# Minibinder design against a HEPN domain-containing protein

The target was a HEPN domain-containing protein from Candidatus Woesearchaeota archaeon.

Target sequence: MNEAVNEYLMKAKQEMKRVDHIYWVSLKYTRTVDVIRNAIERMLNVLFFAVDCFLAYAMKQGKIENIPATPIQKAELAKRILSEADKSELADGIDFYLFLRKLLKAPFSREDEYRKTVRMIVDLEGKYVSVDLEELANYYAKVKAFLSAIEDIVKCEEVL

Starting minibinder sequence: LKFGYSREEMIEILKAMLKYLAYQYGAEDEYVEEQEPFFDAFLNALSDDELDEIYDEIEEEIN

Backbone model:
Amino acid sequence: MNEAVNEYLMKAKQEMKRVDHIYWVSLKYTRTVDVIRNAIERMLNVLFFAVDCFLAYAMKQGKIENIPATPIQKAELAKRILSEADKSELADGIDFYLFLRKLLKAPFSREDEYRKTVRMIVDLEGKYVSVDLEELANYYAKVKAFLSAIEDIVKCEEVL
Amino acid sequence: LKFGYSREEMIEILKAMLKYLAYQYGAEDEYVEEQEPFFDAFLNALSDDELDEIYDEIEEEIN
């Protein structure tokens, strides 16, 4: 495995270990919006490094010559490559990454803190998204699946 | 509070129990240190009855 590909994969997996602990310990008992946001921040780090891992792999395969500077440009490039490789479910995972980025930057309010019904209410340009523990479970599953799929691609040396 | 503990004593016990759970899940000291302020802020916001309730929840998972 290329050294850059392996480096980004290891960083993503290190962040995923942190996400695992926040999800199974912190969120279960520490029922605050601050912990919900901390979980999402770590999920974004997983996805950020997974995208870098994938782009480094695509460069090794000769699909691209340059990697763009910004996270949004990287995400758009990764989505295009995945779509062209007929990996539409992984390409949709890039949209999920971009969604989480918007979610964390948007204005939010706190409801039912300290209770099992804790929620972060996010104002996404006038449309409200409710992030409770069930919704976080959905996010956790998506992050884990995306990282696993990227790891399979690079370890199996799949032709893009 | 349960067992005659003061509020301060119960909060320290609960923090120790949460750290113990984290270590059982394979967490390292860095994670525990990073999360401890969140545990502290959360527990200090609870009422005495809520502290007793969460004690029961955590104890059940440990045992």

Every structure and binding outcome here was computed, and none was measured experimentally.

## 1. L43F

L43F, in the binder's second helix, was predicted to be helpful, and this candidate became the current lead. Neither leucine nor phenylalanine made steady contact with the target, and binder Y25 stopped packing against target W24, so the contacts did not explain the gain.

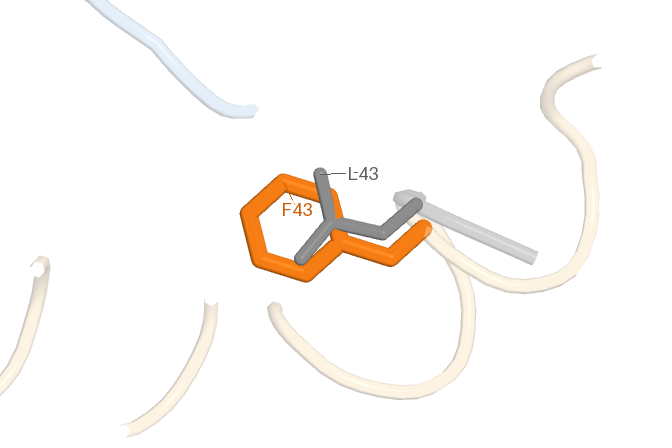
L43F has no target residue near enough to draw; close-ups show old side chains in gray, new ones in orange and target residues in blue. These views use one predicted model apiece and draw its polar contacts as dashes; the discussion ignores those that don't recur across predictions.

## 2. Y25M + E61D

Predicted binding was stronger with Y25M + E61D, and both were carried forward. In the first helix, flexible methionine kept the backbone hydrogen bond to target H21 and packed against target H21 and W24 instead of V25. In the third helix, the shorter aspartate kept the salt bridge to target K28 and added a hydrogen bond and packing with target Y29, which binder E57 now also touched. Either substitution could have supplied the gain.

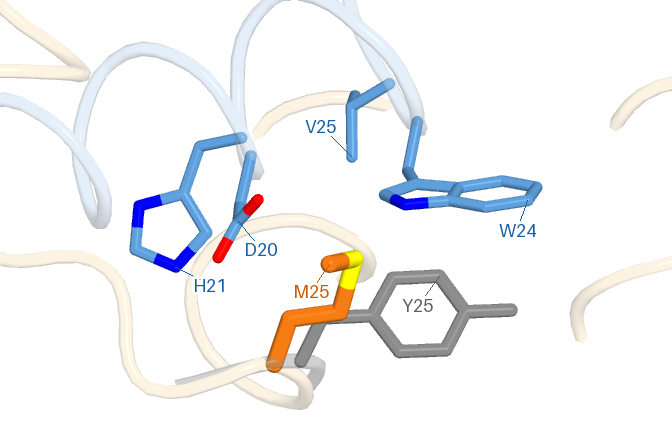
Y25M is shown with target D20, H21, W24 and V25.

## 3. M25Y + Q35Y

M25Y + Q35Y was predicted to be very damaging and was discarded. No reliable binding pose emerged. Earlier designs had accommodated tyrosine at binder position 25, so suspicion fell on the bulky ring replacing Q35, a second-helix residue that had hydrogen-bonded to target S26 and N38.

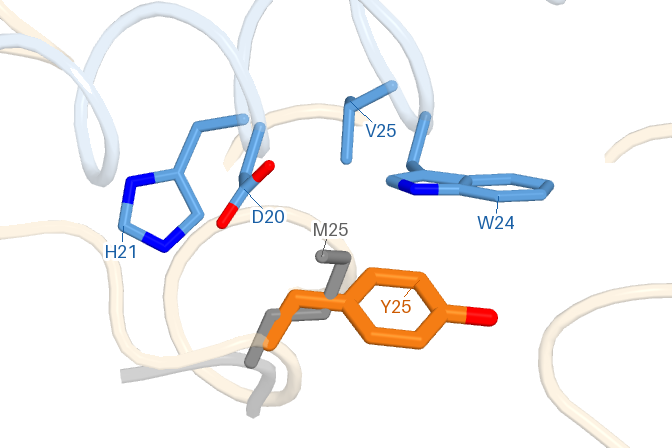
M25Y is overlaid on the earlier design's pose, beside target D20, H21, W24 and V25.

## 4. Y31F

Y31F was predicted to be harmful and was not kept. This second-helix ring still packed against target R18, H21 and I22, but without its hydroxyl it lost hydrogen bonds to target S26 and the H21 backbone. Binder E30 and E34 also lost their salt bridges to target R18, and M25 its backbone hydrogen bond. These polar losses may have mattered in this sequence context.

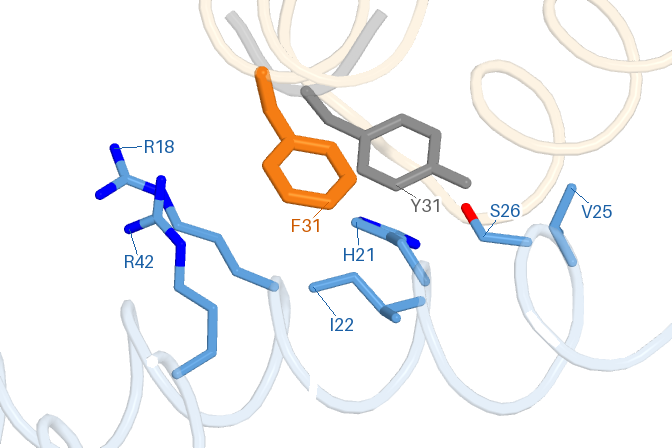
Y31F is shown with target R18, H21, I22, V25, S26 and R42.

## 5. E34D + F39D

Predicted binding was far weaker with E34D + F39D, leaving the current lead unchanged. The candidate could not be placed confidently on the target. In the second helix, E34 had bridged target R18 and R42 and hydrogen-bonded to target N38, while F39 had covered target S26 and T30. Shortening the acid, replacing the ring with a charge, or both could have been responsible.

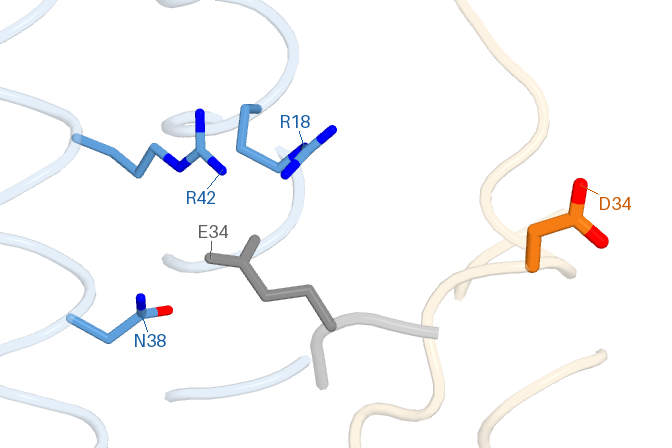
E34D is superimposed on the earlier design's pose, near target R18, N38 and R42.

## 6. L18A + F38Y

L18A + F38Y was predicted to be damaging and was dropped. The small alanine in the first helix gave up leucine's packing against target Y29 and only grazed target V25. In the second helix, tyrosine kept target D34 and V35 but exchanged N38 for T30. Nearby, binder E34 lost its salt bridge to target R42, and Q35 its hydrogen bond to target N38. The substitutions' effects could not be separated.

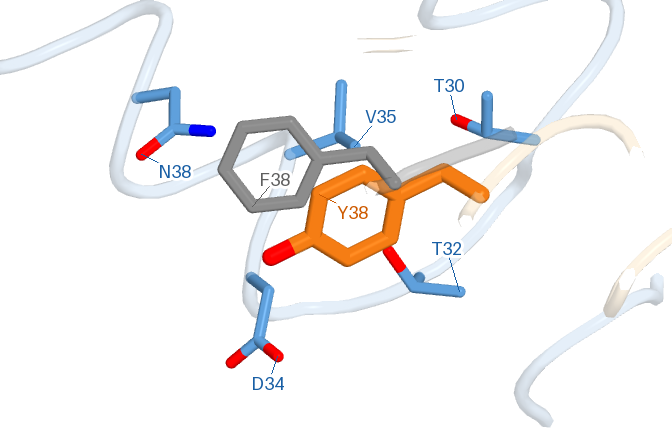
F38Y is shown with target T30, T32, D34, V35 and N38.

## 7. F39I + A45V

F39I + A45V was predicted to be very harmful and was rejected. The binding mode became uncertain. Binder F39 had rested on target S26 and T30, and A45 on target Y114. Both replacements branch close to the backbone, which may have suited the second helix or these contacts poorly, although neither was tested alone.

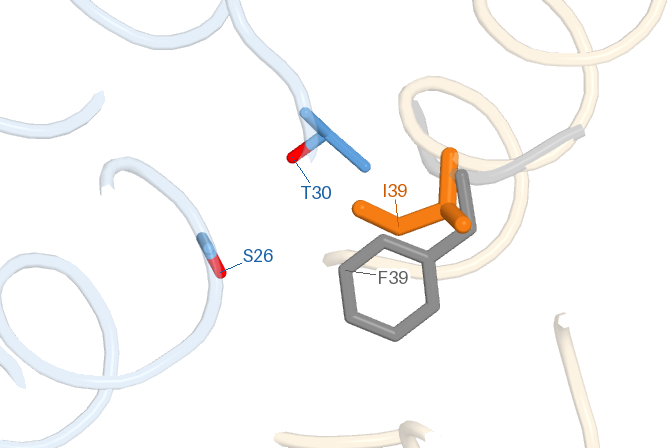
F39I is laid onto the earlier design's pose, next to target S26 and T30.

## 8. F39W

F39W was predicted to be tolerated, with binding about unchanged, so the current lead stayed. Tryptophan kept the packing against target T30 and, having a ring NH, replaced packing on target S26 with a hydrogen bond. Binder L18 also reached target V25. Either aromatic side chain appeared to suit this site.

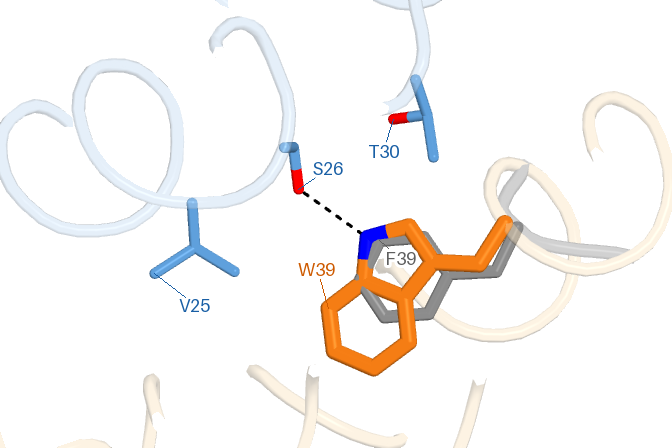
F39W is shown with target V25, S26 and T30.

## 9. F38L

Predicted binding was weaker with F38L, which was set aside. Leucine still packed against target V35 and N38 but no longer reached target D34. Phenylalanine's broad, flat ring probably covered this patch better.

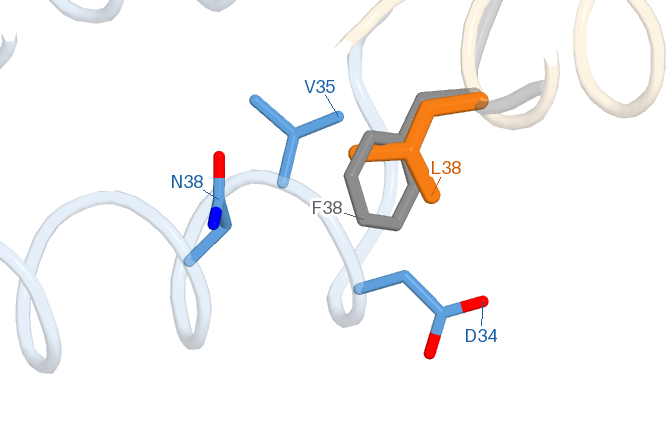
F38L is shown with target D34, V35 and N38.

## 10. Y31F + Q35E

Y31F + Q35E was predicted to be very damaging, and neither substitution was retained. Binder F31 again kept its packing and lost its hydrogen bonds, while glutamate preserved those to target S26 and N38. The drop exceeded that of Y31F alone, implicating Q35E. The contacts did not explain this, though partly burying a charge between neutral partners may have been costly.

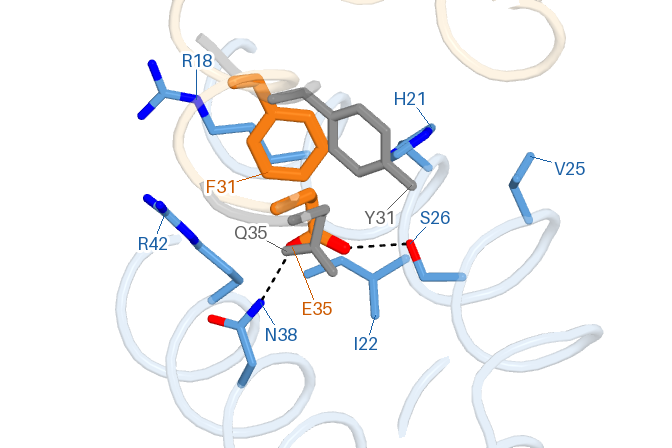
Y31F + Q35E is shown with target R18, H21, I22, V25, S26, N38 and R42.

## 11. Y31F + F39W

Y31F + F39W was predicted to be highly advantageous, and this candidate became the current lead. Binder F31 still packed against target R18, H21 and I22 without tyrosine's hydrogen bonds. Binder W39 hydrogen-bonded to target S26 and packed against T30, and binder L18 gained target V25.

Separately, Y31F had been predicted to be harmful and F39W harmless, so the benefit belonged to the pair. One possible reason is that tryptophan took over from tyrosine as a partner for target S26. The salt bridge from binder E34 to target R18, lost with Y31F alone, also survived.

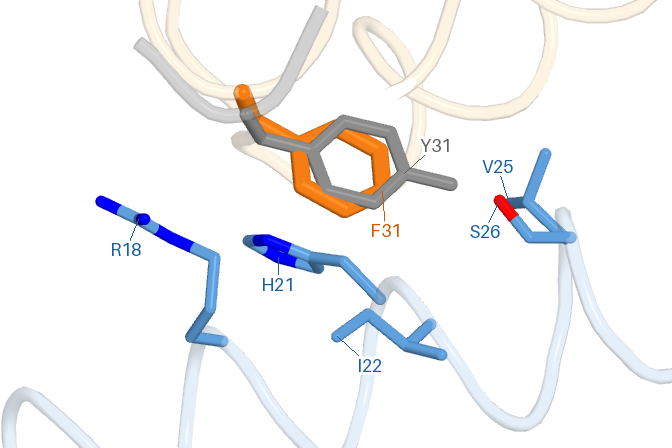
Y31F is shown with target R18, H21, I22, V25 and S26.

## 12. M25N + Q35Y

Predicted binding was much weaker with M25N + Q35Y, and the current lead stood. Asparagine hydrogen-bonded to target H21 and touched V25 but gave up methionine's packing against H21 and W24. Tyrosine packed against target I22 and N38 and hydrogen-bonded to N38 and R42, but lost S26. Both candidates carrying Q35Y had fared badly, suggesting a poor fit despite its new contacts, though it was never isolated.

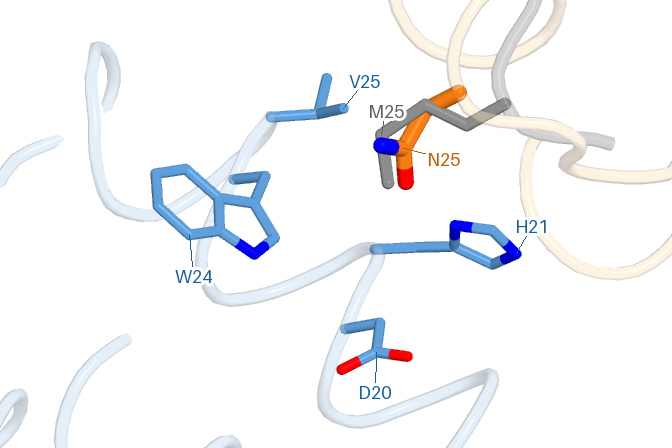
M25N is shown with target D20, H21, W24 and V25.

## 13. E34L + Q35E

E34L + Q35E was predicted to be very harmful and was discarded. No dependable pose was found. Leucine could not replace the salt bridges from binder E34 to target R18 and R42, and Q35E again put a charge where a neutral amide had met target S26 and N38. Either could have contributed.

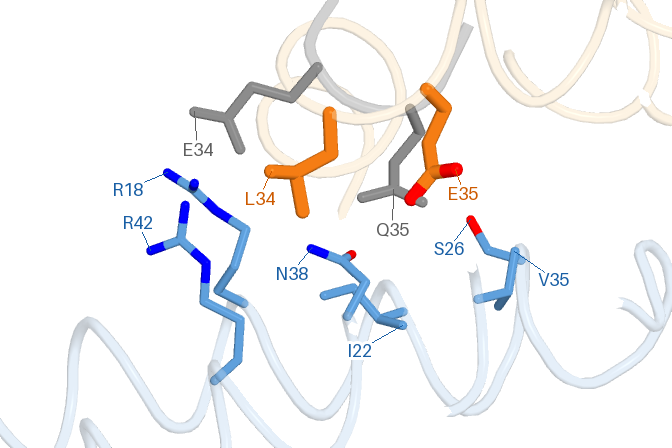
E34L + Q35E is overlaid on the earlier design's pose, with target R18, I22, S26, V35, N38 and R42.

## 14. L46M + D61A

L46M + D61A was predicted to be damaging and was not adopted. Methionine, in a binder loop, packed against target Y114 as leucine had. Alanine lost the salt bridge to target K28 and the hydrogen bond to target Y29, which it only brushed, and binder E57 lost its packing on that tyrosine. This made D61A the likelier cause, although it was not tested alone.

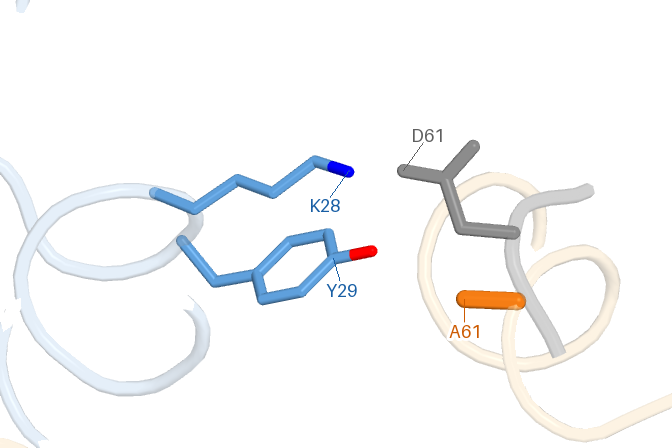
D61A is shown with target K28 and Y29.

## 15. E57L

Predicted binding was far weaker with E57L, so the current lead was kept. In the third helix, glutamate had formed a salt bridge with target R31 and packed against target Y29. Leucine lost the bridge and scarcely reached the tyrosine, and binder M25 lost its backbone hydrogen bond to target H21. New packing by binder A22 and I54 apparently could not make up for the missing charge pair.

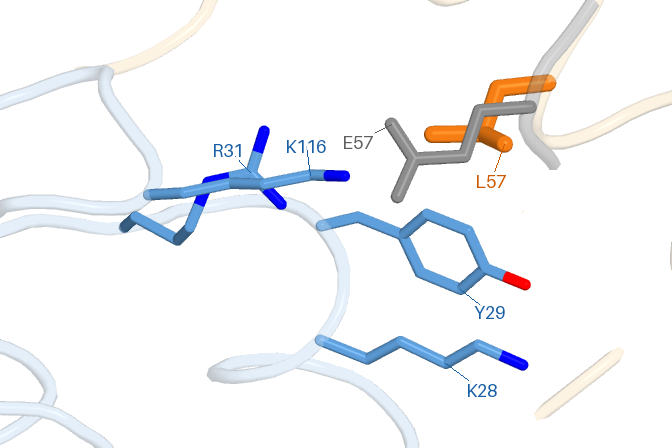
E57L is shown with target K28, Y29, R31 and K116.

## 16. W39N

W39N was predicted to be very harmful and was rejected. Asparagine still touched target T30 but made no hydrogen bond to target S26. Binder Q35 lost its own bond to that serine, and binder E34 its salt bridge to target R18. A large ring here probably helped hold the surrounding interface in place.

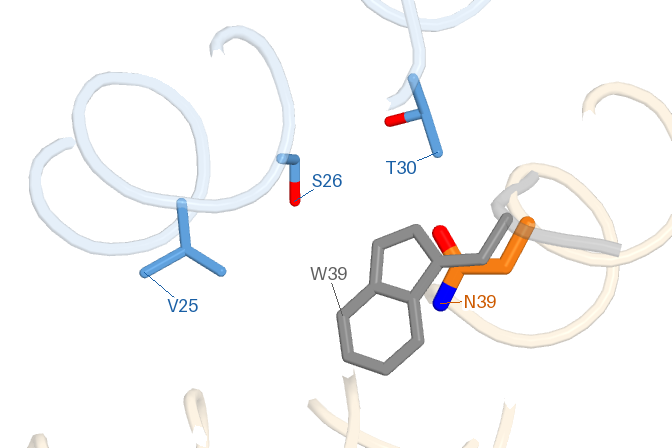
W39N is shown with target V25, S26 and T30.

## Final design

Candidate 11 was the best overall, carrying Y25M + Y31F + F39W + L43F + E61D. Its predicted binding was far stronger than the starting design's, and its interface was modelled with confidence.

Final sequence: LKFGYSREEMIEILKAMLKYLAYQMGAEDEFVEEQEPFWDAFFNALSDDELDEIYDEIEEDIN

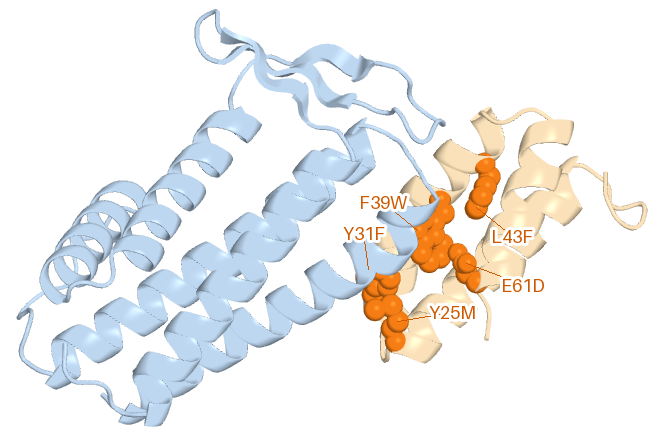
The final complex is shown with the target in pale blue, the binder in pale orange and side chains that differ from the start as orange spheres.

## What this target wants

The predictions favored an aromatic face on the binder's second helix: F31 against target R18, H21 and I22, F38 against target D34, V35 and N38, and W39 at target S26 and T30. F31 was favored only alongside W39. Binder F42, never varied, covered target Y29 through T32 and Y114. Hydrophobic binder residues L18, L21 and I58 surrounded target Y29, while M25 lay against target H21 and W24.

The favored polar contacts paired binder acids with target bases: E34 with R18 and R42, E57 with R31, and D61 with K28. Neutral glutamine suited binder position 35, linking target S26 and N38.

The predictions argued against leucine at binder positions 38 and 57 and asparagine at 39. With less certainty, because they came from paired substitutions, they also disfavored other nonaromatic residues at 39, glutamate or tyrosine at 35, and removing the acids at 34 and 61.